Q: What is the target, and where is its site?

A: It is an acyl-CoA thioesterase, an enzyme that hydrolyses acyl-CoA. The site spans a helix, a neighbouring strand edge and the loops around them.

Q: Here is the target: MSDSPPATAPAIRATAMAADANPYGKVFVGWLMGQMALAAGSVASRHSGARCPVVAADGFSFTTPVSIGEEVSFHAEIVATGRTSLTVAVHVWRRDRHGEGASKAATGRFTLVAMGDDDRPRPVDSHAIEQHAALEGSELG

And here is the starting design, an 85-residue minibinder: SEEELEEAQEQHEEFIEKIKEKAKKAKGKRKKNLRDLARAVRQWLDANRNASAAALSTNLSQYKLMFMAVMSPSGKVDVEKFQKQ

Modelled complex:
Amino acid sequence: MSDSPPATAPAIRATAMAADANPYGKVFVGWLMGQMALAAGSVASRHSGARCPVVAADGFSFTTPVSIGEEVSFHAEIVATGRTSLTVAVHVWRRDRHGEGASKAATGRFTLVAMGDDDRPRPVDSHAIEQHAALEGSELG
Amino acid sequence: SEEELEEAQEQHEEFIEKIKEKAKKAKGKRKKNLRDLARAVRQWLDANRNASAAALSTNLSQYKLMFMAVMSPSGKVDVEKFQKQ
């Protein structure tokens, strides 16, 4: 049972603000989805060394509403890679600023595609190969 | 600026029409989800027309993510549940 957020640092940590809330004082789900997409993009782009636009999003679950003033953390993990694509799972936690209680606010899954400089999909691992070759040359010289 | 705000409003209108066109061609749950999404975007825009251009642009980006989820082959998103938060 996941009663607490991961110990590792989240991709994004933010405080829910009034501007992000619906009329009932709860954060817009669209805001959560936007931050989740940014978290997924951050992890995917660092992994591939390329821009990784979101091409699909699904598997959303919204369980605990987020209130204004609560801290929200977005934890992203690559759960699969294809030749040019990455699948990133994002888990969102909220924490009451008055206590230590944390609960899962949302989950979702994003598919992103690594893009080359020619604006065409490229292999996810081509960055690591190119970067590795450059480092070997530098270290020999 | 007033021009940036008007452009953002127009982009919402264009997006609403795009959703409606997809809904005409969709069936079952996806059709219902698309109709619900178009209504949600319309309702948001009507309530927030005079927000900043940045707020409108951000809102549009967020609803585009929901659109991607609705159009997903899995089709597991429930727009109605989303709107009840």
């Amino acid at each position: 049972m996941s009663d607490s957020p991961p110990a590792t640092a989240p991709a994004i940590r933010a405080t829910a603000m009034a501007a992000d809330a619906n009329p009932y004082g709860k954060v817009f789900v669209g805001w959560l989805m936007g931050q989740m997409a940014l978290a997924a993009g951050s992890v995917a782009s660092r992994h591939s060394g390329a821009r990784c636009p979101v091409v699909a999003a699904d598997g959303f679950s919204f369980t605990t509403p987020v209130s204004i003033g609560e801290e929200v953390s977005f934890h992203a993990e690559i759960v699969a890679t294809g030749r040019t694509s990455l699948t990133v799972a994002v888990h969102v936690w909220r924490r009451d600023r008055h206590g230590e209680g944390a609960s899962k606010a949302a989950t979702g899954r994003f598919t992103l595609v690594a893009m080359g400089d020619d604006d065409r999909p490229r292999p996810v691992d081509s960055h690591a190969i190119e970067q590795h070759a450059a480092l070997e040359g530098s270290e020999l010289g | 600026s007033e021009e940036e705000l008007e452009e953002a409003q127009e982009q919402h209108e264009e997006f609403i029409e795009k959703i409606k066109e997809k809904a005409k061609k969709a069936k079952g749950k996806r059709k219902k989800n698309l109709r619900d999404l178009a209504r949600a975007v319309r309702q948001w825009l009507d309530a927030n027309r005079n927000a900043s251009a940045a707020a409108l642009s951000t809102n549009l980006s967020q609803y585009k993510l929901m659109f991607m989820a609705v159009m997903s082959p899995s089709g597991k998103v429930d727009v109605e549940k989303f709107q009840k938060q």

What are the comparisons based on?

A: Every structure and every effect on binding here is computed rather than measured.

Q: How does p.Ser61Phe/p.Ser72Ala in the binder look for binding?

A: Very promising: predicted binding improves greatly, and this becomes the parent sequence. The start has no reliable placement on the target. Now Phe61, in binder helix 3, lies against target Gly34, Ala37 and Leu38, while loop residue Ala72 meets target Asp58. Glycine and alanine plausibly leave a shallow hollow for a ring, though neither change is tested alone.

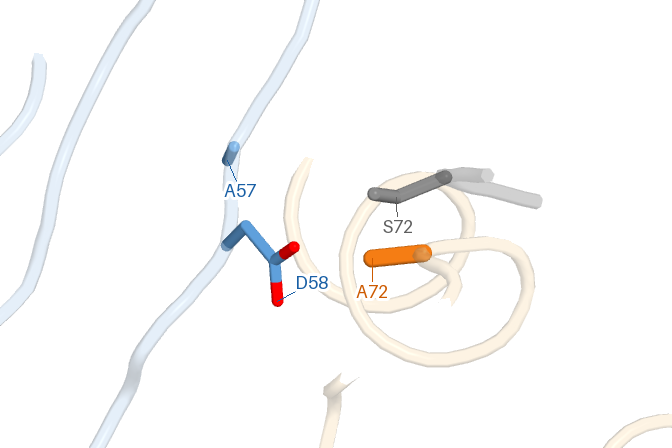
The change p.Ser72Ala near target Ala57 and Asp58, with the old side chain gray, the new one orange and target residues blue. Here and below, any dashes link polar atoms that lie close in one sampled model; the description keeps to bonds found in a majority of the models.

Q: Explain what p.Asn59Arg/p.Met68Leu does to binding.

A: It enhances predicted binding, so both changes are kept. In helix 3, Asn59 has no stable partner, whereas Arg59 rests against target Phe28, as binder Gln62, Tyr63 and Met66 now do too. Leu68 keeps methionine's contacts with target Val55 and Ala56 but gives up Val54 and Ala57. Better coverage of the Phe28 ring may account for the gain.

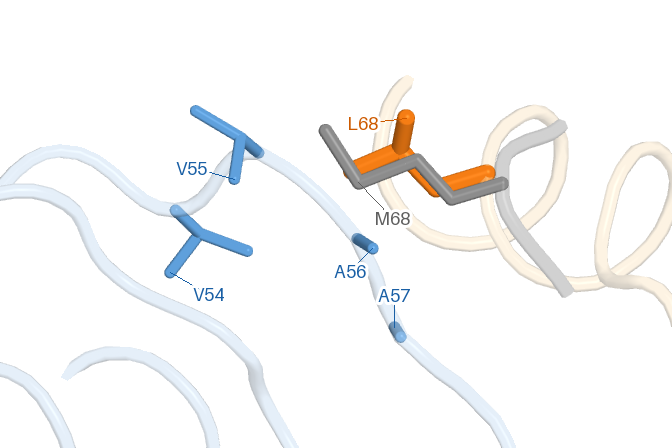
The change p.Met68Leu beside target Val54, Val55, Ala56 and Ala57.

Q: Is the p.Thr58Gln/p.Gln83Tyr variant predicted to strengthen or weaken binding?

A: Predicted to weaken it greatly, so the parent sequence stays. Position 58 in helix 3 has no lasting target contact with either side chain. In helix 4, Gln83 grazes target Phe28, and Tyr83 grazes both Phe28 and Asn22. These contacts do not explain the loss.

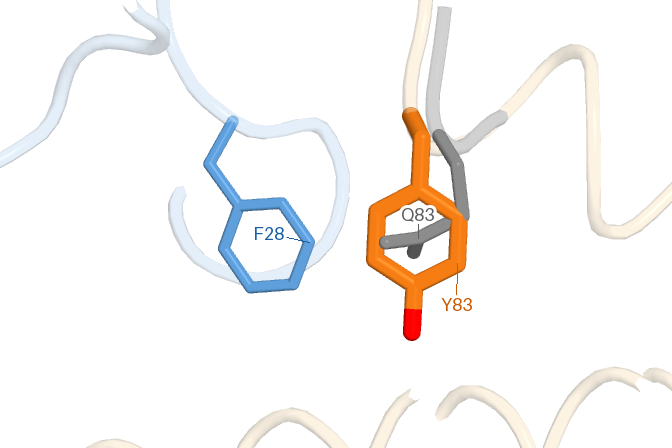
The change p.Gln83Tyr with target Phe28.

Q: If the binder carried p.Ala69Arg/p.Phe82Met, would its binding get stronger?

A: No, it is expected to weaken sharply, and the variant is dropped. Ala69 in helix 3 sits against target Phe60, and Phe82 in helix 4 against target Val29 and Phe62. The variant binds in a different modelled pose, with Arg69 on target Val55 and Met82 only brushing it. A long, charged arginine may not fit where alanine does.

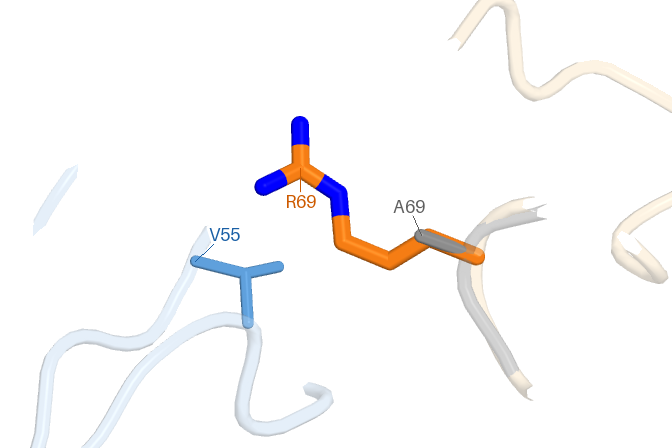
The change p.Ala69Arg near target Val55, with the old binder laid onto the new pose.

Q: How does p.Gln62Met/p.Ala72Trp look for binding?

A: Very poor; predicted binding deteriorates badly, and neither change is kept. In the parent sequence, Gln62 of helix 3 touches target Phe28, Gly30 and Trp31, and Ala72 touches target Asp58. The variant cannot be placed reliably. Losing the amide, adding a bulky indole, or both could be responsible.

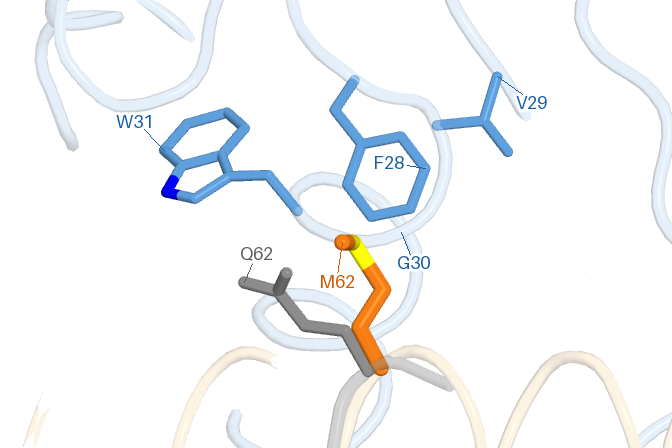
The change p.Gln62Met near target Phe28 through Trp31, with the variant laid onto the parent's pose.

Q: Explain what p.Phe61Leu/p.Met66Val does to binding.

A: It severely impairs predicted binding, so both helix 3 changes are discarded. Leu61 loses the ring's contacts with target Gly34 and Leu38. Met66 reaches target Phe28, but Val66 merely skims Gly30 and Met33. Binder Leu68 also leaves target Val55, although binder Val77 gains target Phe60. The shorter side chains probably cover the site less well.

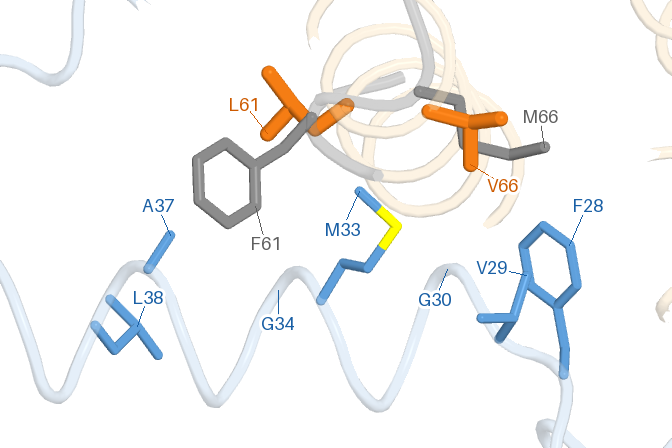
The changes p.Phe61Leu/p.Met66Val with target residues including Phe28, Gly30, Met33, Gly34 and Leu38.

Q: Is p.Val77Phe predicted to strengthen or weaken binding?

A: Predicted to strengthen it, and it joins the parent sequence. Val77, in a binder loop, makes no consistent contact, while Phe77 reaches target Met33 and Phe60. The larger ring likely suits these nonpolar, sulfur-bearing and aromatic neighbours. Nearby, binder Ser74 gains a backbone hydrogen bond to target Asp58, suggesting a better seated loop.

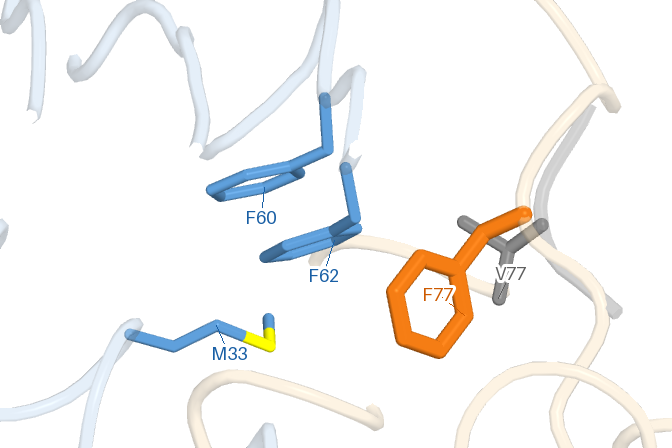
The change p.Val77Phe with target Met33, Phe60 and Phe62.

Q: If the binder carried p.Leu65Pro/p.Leu68Tyr, would its binding get stronger?

A: No, it is predicted to weaken instead, so both helix 3 leucines stay. Leu65 touches target Met33 and Ala37, but Pro65 only Met33. Tyr68 widens leucine's footprint to target Val54 through Ala57 and hydrogen-bonds to the Val54 backbone, yet binder Phe77 loses target Phe60. Proline lacks a backbone NH and may distort the helix enough to outweigh the added contacts.

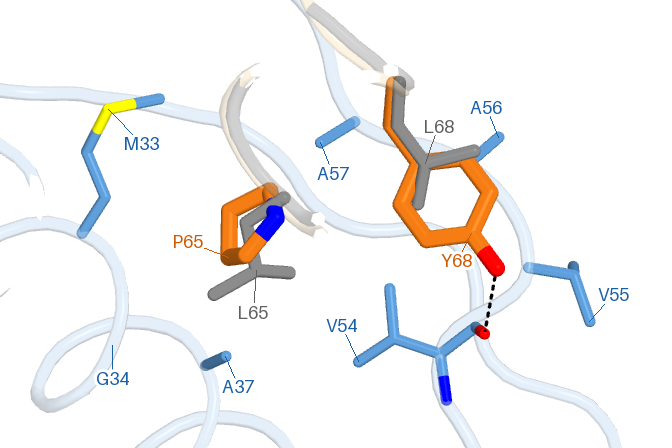
The changes p.Leu65Pro/p.Leu68Tyr with target Met33, Gly34, Ala37 and Val54 through Ala57.

Q: How does p.Gln62Arg/p.Ser74Gln look for binding?

A: Very poor; modelled binding falls steeply, and the parent sequence stands. Arg62 keeps target Gly30 and Trp31 but loses Phe28, as do binder Arg59, Tyr63 and Met66. In the loop, Gln74 lacks serine's hydrogen bonds to target Asp58. Either loss could matter, and this variant cannot separate them.

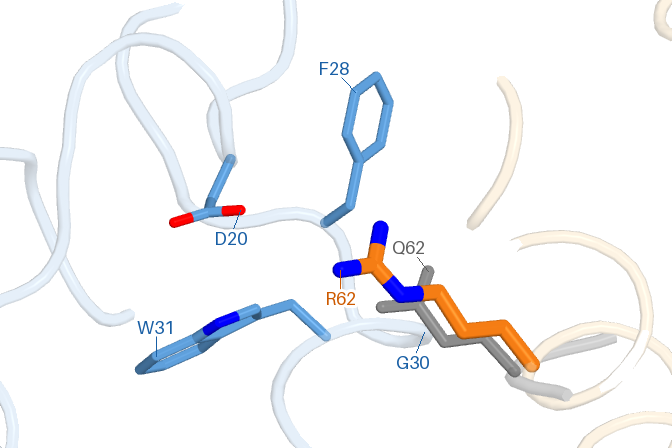
The change p.Gln62Arg with target Asp20, Phe28, Gly30 and Trp31.

Q: Explain what p.Asn33Ser/p.Phe82Ala does to binding.

A: It leaves predicted binding about the same and is not adopted. Binder position 33, in helix 2, has no regular target partner either way. Ala82 keeps target Val29 but loses Phe62, which binder Phe77 and Gln85 pick up, while binder Met66 gains target Val29. Backbone hydrogen bonds from binder Ser74 to target Asp58 and binder Gln85 to target Asn22 disappear. Neighbours seem to compensate for the missing ring.

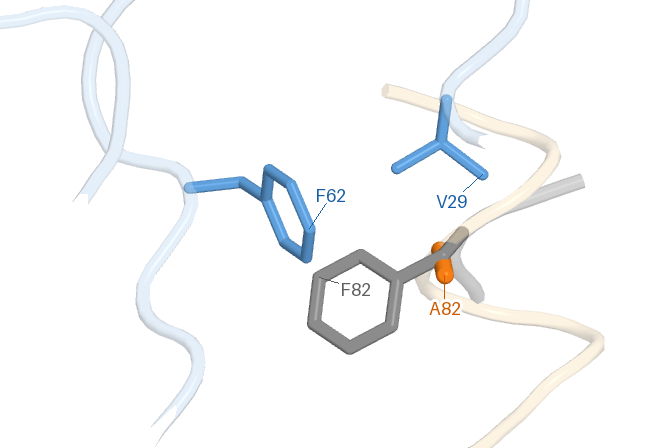
The change p.Phe82Ala with target Val29 and Phe62.

Q: Is the p.Gln62Val/p.Ala69Gly variant predicted to strengthen or weaken binding?

A: Predicted to weaken it greatly, so it is set aside. Gln62's contacts with target Phe28, Gly30 and Trp31, and Ala69's with target Phe60, give way to an uncertain placement. Branched valine and flexible glycine both favor helices less than the residues they replace, so helix 3 may lose stability as well as contact surface.

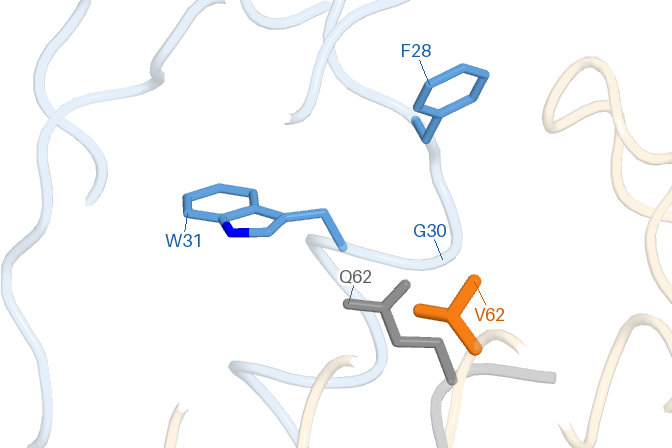
The change p.Gln62Val with target Phe28, Gly30 and Trp31.

Q: If the binder carried p.Leu65Asn/p.Phe77Leu, would its binding get stronger?

A: No, predicted binding is far weaker, and neither change is retained. Leu65 covers target Met33 and Ala37, and Phe77 covers target Met33 and Phe60, whereas the variant finds no dependable pose. A polar amide and a smaller side chain probably strip away hydrophobic cover around Met33.

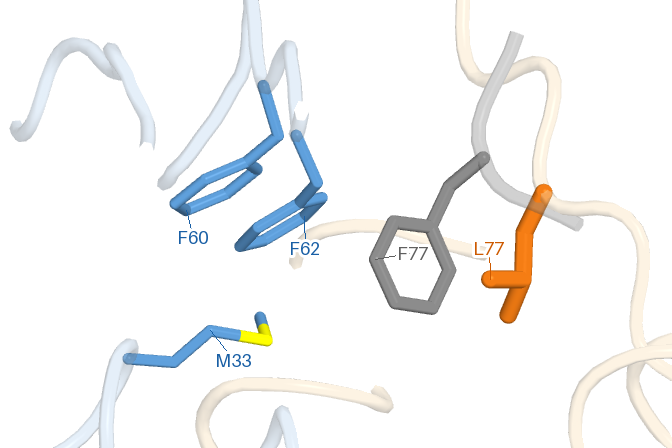
The change p.Phe77Leu near target Met33, Phe60 and Phe62, with the variant laid onto the parent's pose.

Q: How does p.Gln85Asn look for binding?

A: Unremarkable, with predicted binding about unchanged, so Gln85 stays. Either residue at the binder's C-terminus makes a backbone hydrogen bond to target Asn22, which presumably depends little on side-chain length.

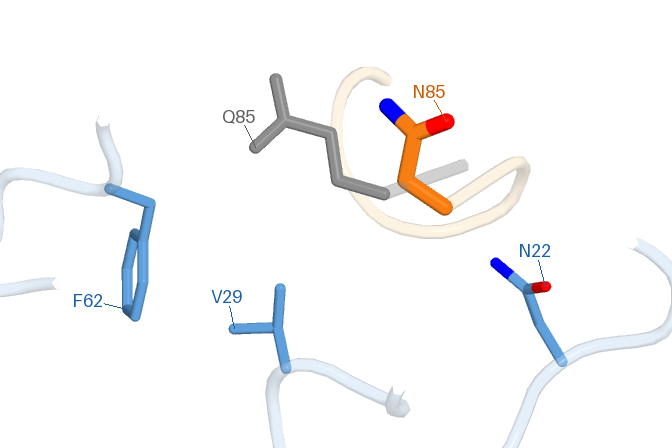
The change p.Gln85Asn with target Asn22, Val29 and Phe62.

Q: Explain what p.Ala69Thr/p.Ala72Met does to binding.

A: It strongly impairs predicted binding, so both alanines remain. Thr69 still meets target Phe60 and adds a hydrogen bond to the target's Ala57 backbone, and Met72 still meets target Asp58. However, binder Ser74 loses its hydrogen bonds to Asp58. The added bulk may push the loop out of position.

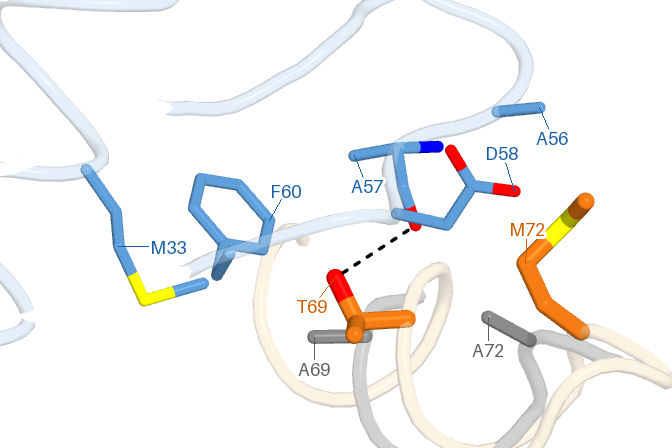
The changes p.Ala69Thr/p.Ala72Met with target Met33, Ala56, Ala57, Asp58 and Phe60.

Q: Is p.Leu68Glu/p.Phe77Tyr predicted to strengthen or weaken binding?

A: Predicted to weaken it sharply, leaving the parent sequence in place. Glu68 gives up target Val55 and Ala56 and only grazes Ala57, while Tyr77 trades target Met33 and Phe60 for Phe62. Binder Phe61 shifts from target Leu38 to Ala37, binder Met66 gains target Val29 and Gly30, and binder Ser74 loses its backbone bond to target Asp58. A carboxylate and a hydroxyl likely suit these nonpolar patches poorly.

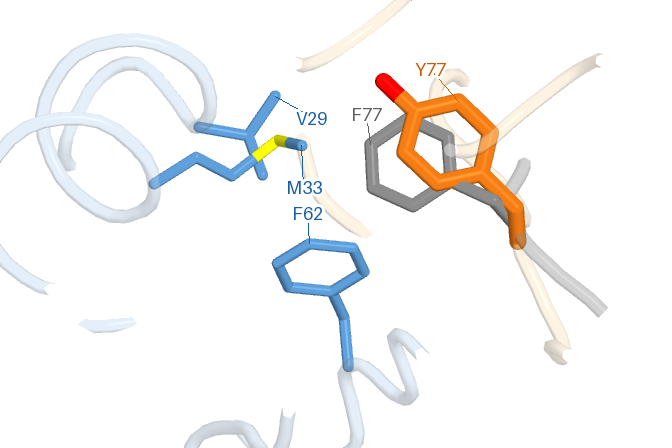
The change p.Phe77Tyr near target Val29, Met33 and Phe62, with the old binder laid onto the new pose.

Q: If the binder carried p.Gln62Arg alone, would its binding get stronger?

A: No, it is expected to be much weaker, so Gln62 stays. Arg62 forms a salt bridge with target Asp20 and keeps Gly30 and Trp31, but both it and binder Tyr63 lose target Phe28. This change thus suffices for a large predicted loss even with Ser74 intact. The charge pair apparently cannot replace the fit around Phe28.

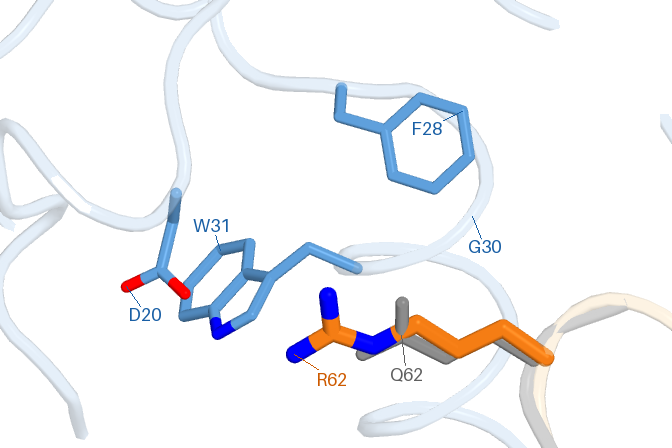
The change p.Gln62Arg beside target Asp20, Phe28, Gly30 and Trp31.

Q: Which design ranks highest overall?

A: The one carrying p.Asn59Arg/p.Ser61Phe/p.Met68Leu/p.Ser72Ala/p.Val77Phe. It has a confidently modelled interface and far better predicted binding than the start.

Its sequence is: SEEELEEAQEQHEEFIEKIKEKAKKAKGKRKKNLRDLARAVRQWLDANRNASAAALSTRLFQYKLMFLAVMAPSGKFDVEKFQKQ

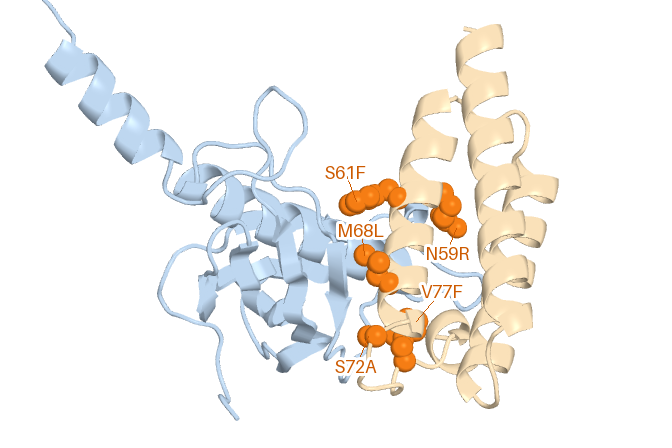
The final complex, with the target pale blue, the binder pale orange and side chains that differ from the start as orange spheres.

Q: What does this target want from a binder?

A: The predictions favor a largely nonpolar face on helix 3: Phe61 over target Gly34 and Leu38, Leu65 on target Met33 and Ala37, and Leu68 on target Val55 and Ala56. They also favor surrounding target Phe28 with binder Arg59, Gln62, Tyr63 and Met66. Further along the binder, they prefer small alanines at 69 and 72, Ser74 hydrogen-bonded to target Asp58, and Phe77 against target Met33 and Phe60. Binder positions 33, 82 and 85 tolerate at least some substitution.

They disfavor arginine at 62, extra bulk at 69 and 72, smaller side chains at 61, 66 and 77, polar groups on the nonpolar patches, and proline or glycine in helix 3, and a new hydrogen bond or salt bridge does not guarantee a gain. The preferences for Phe77 over valine and Gln62 over arginine rest on single changes, while the others are inferred from pairs and are less certain.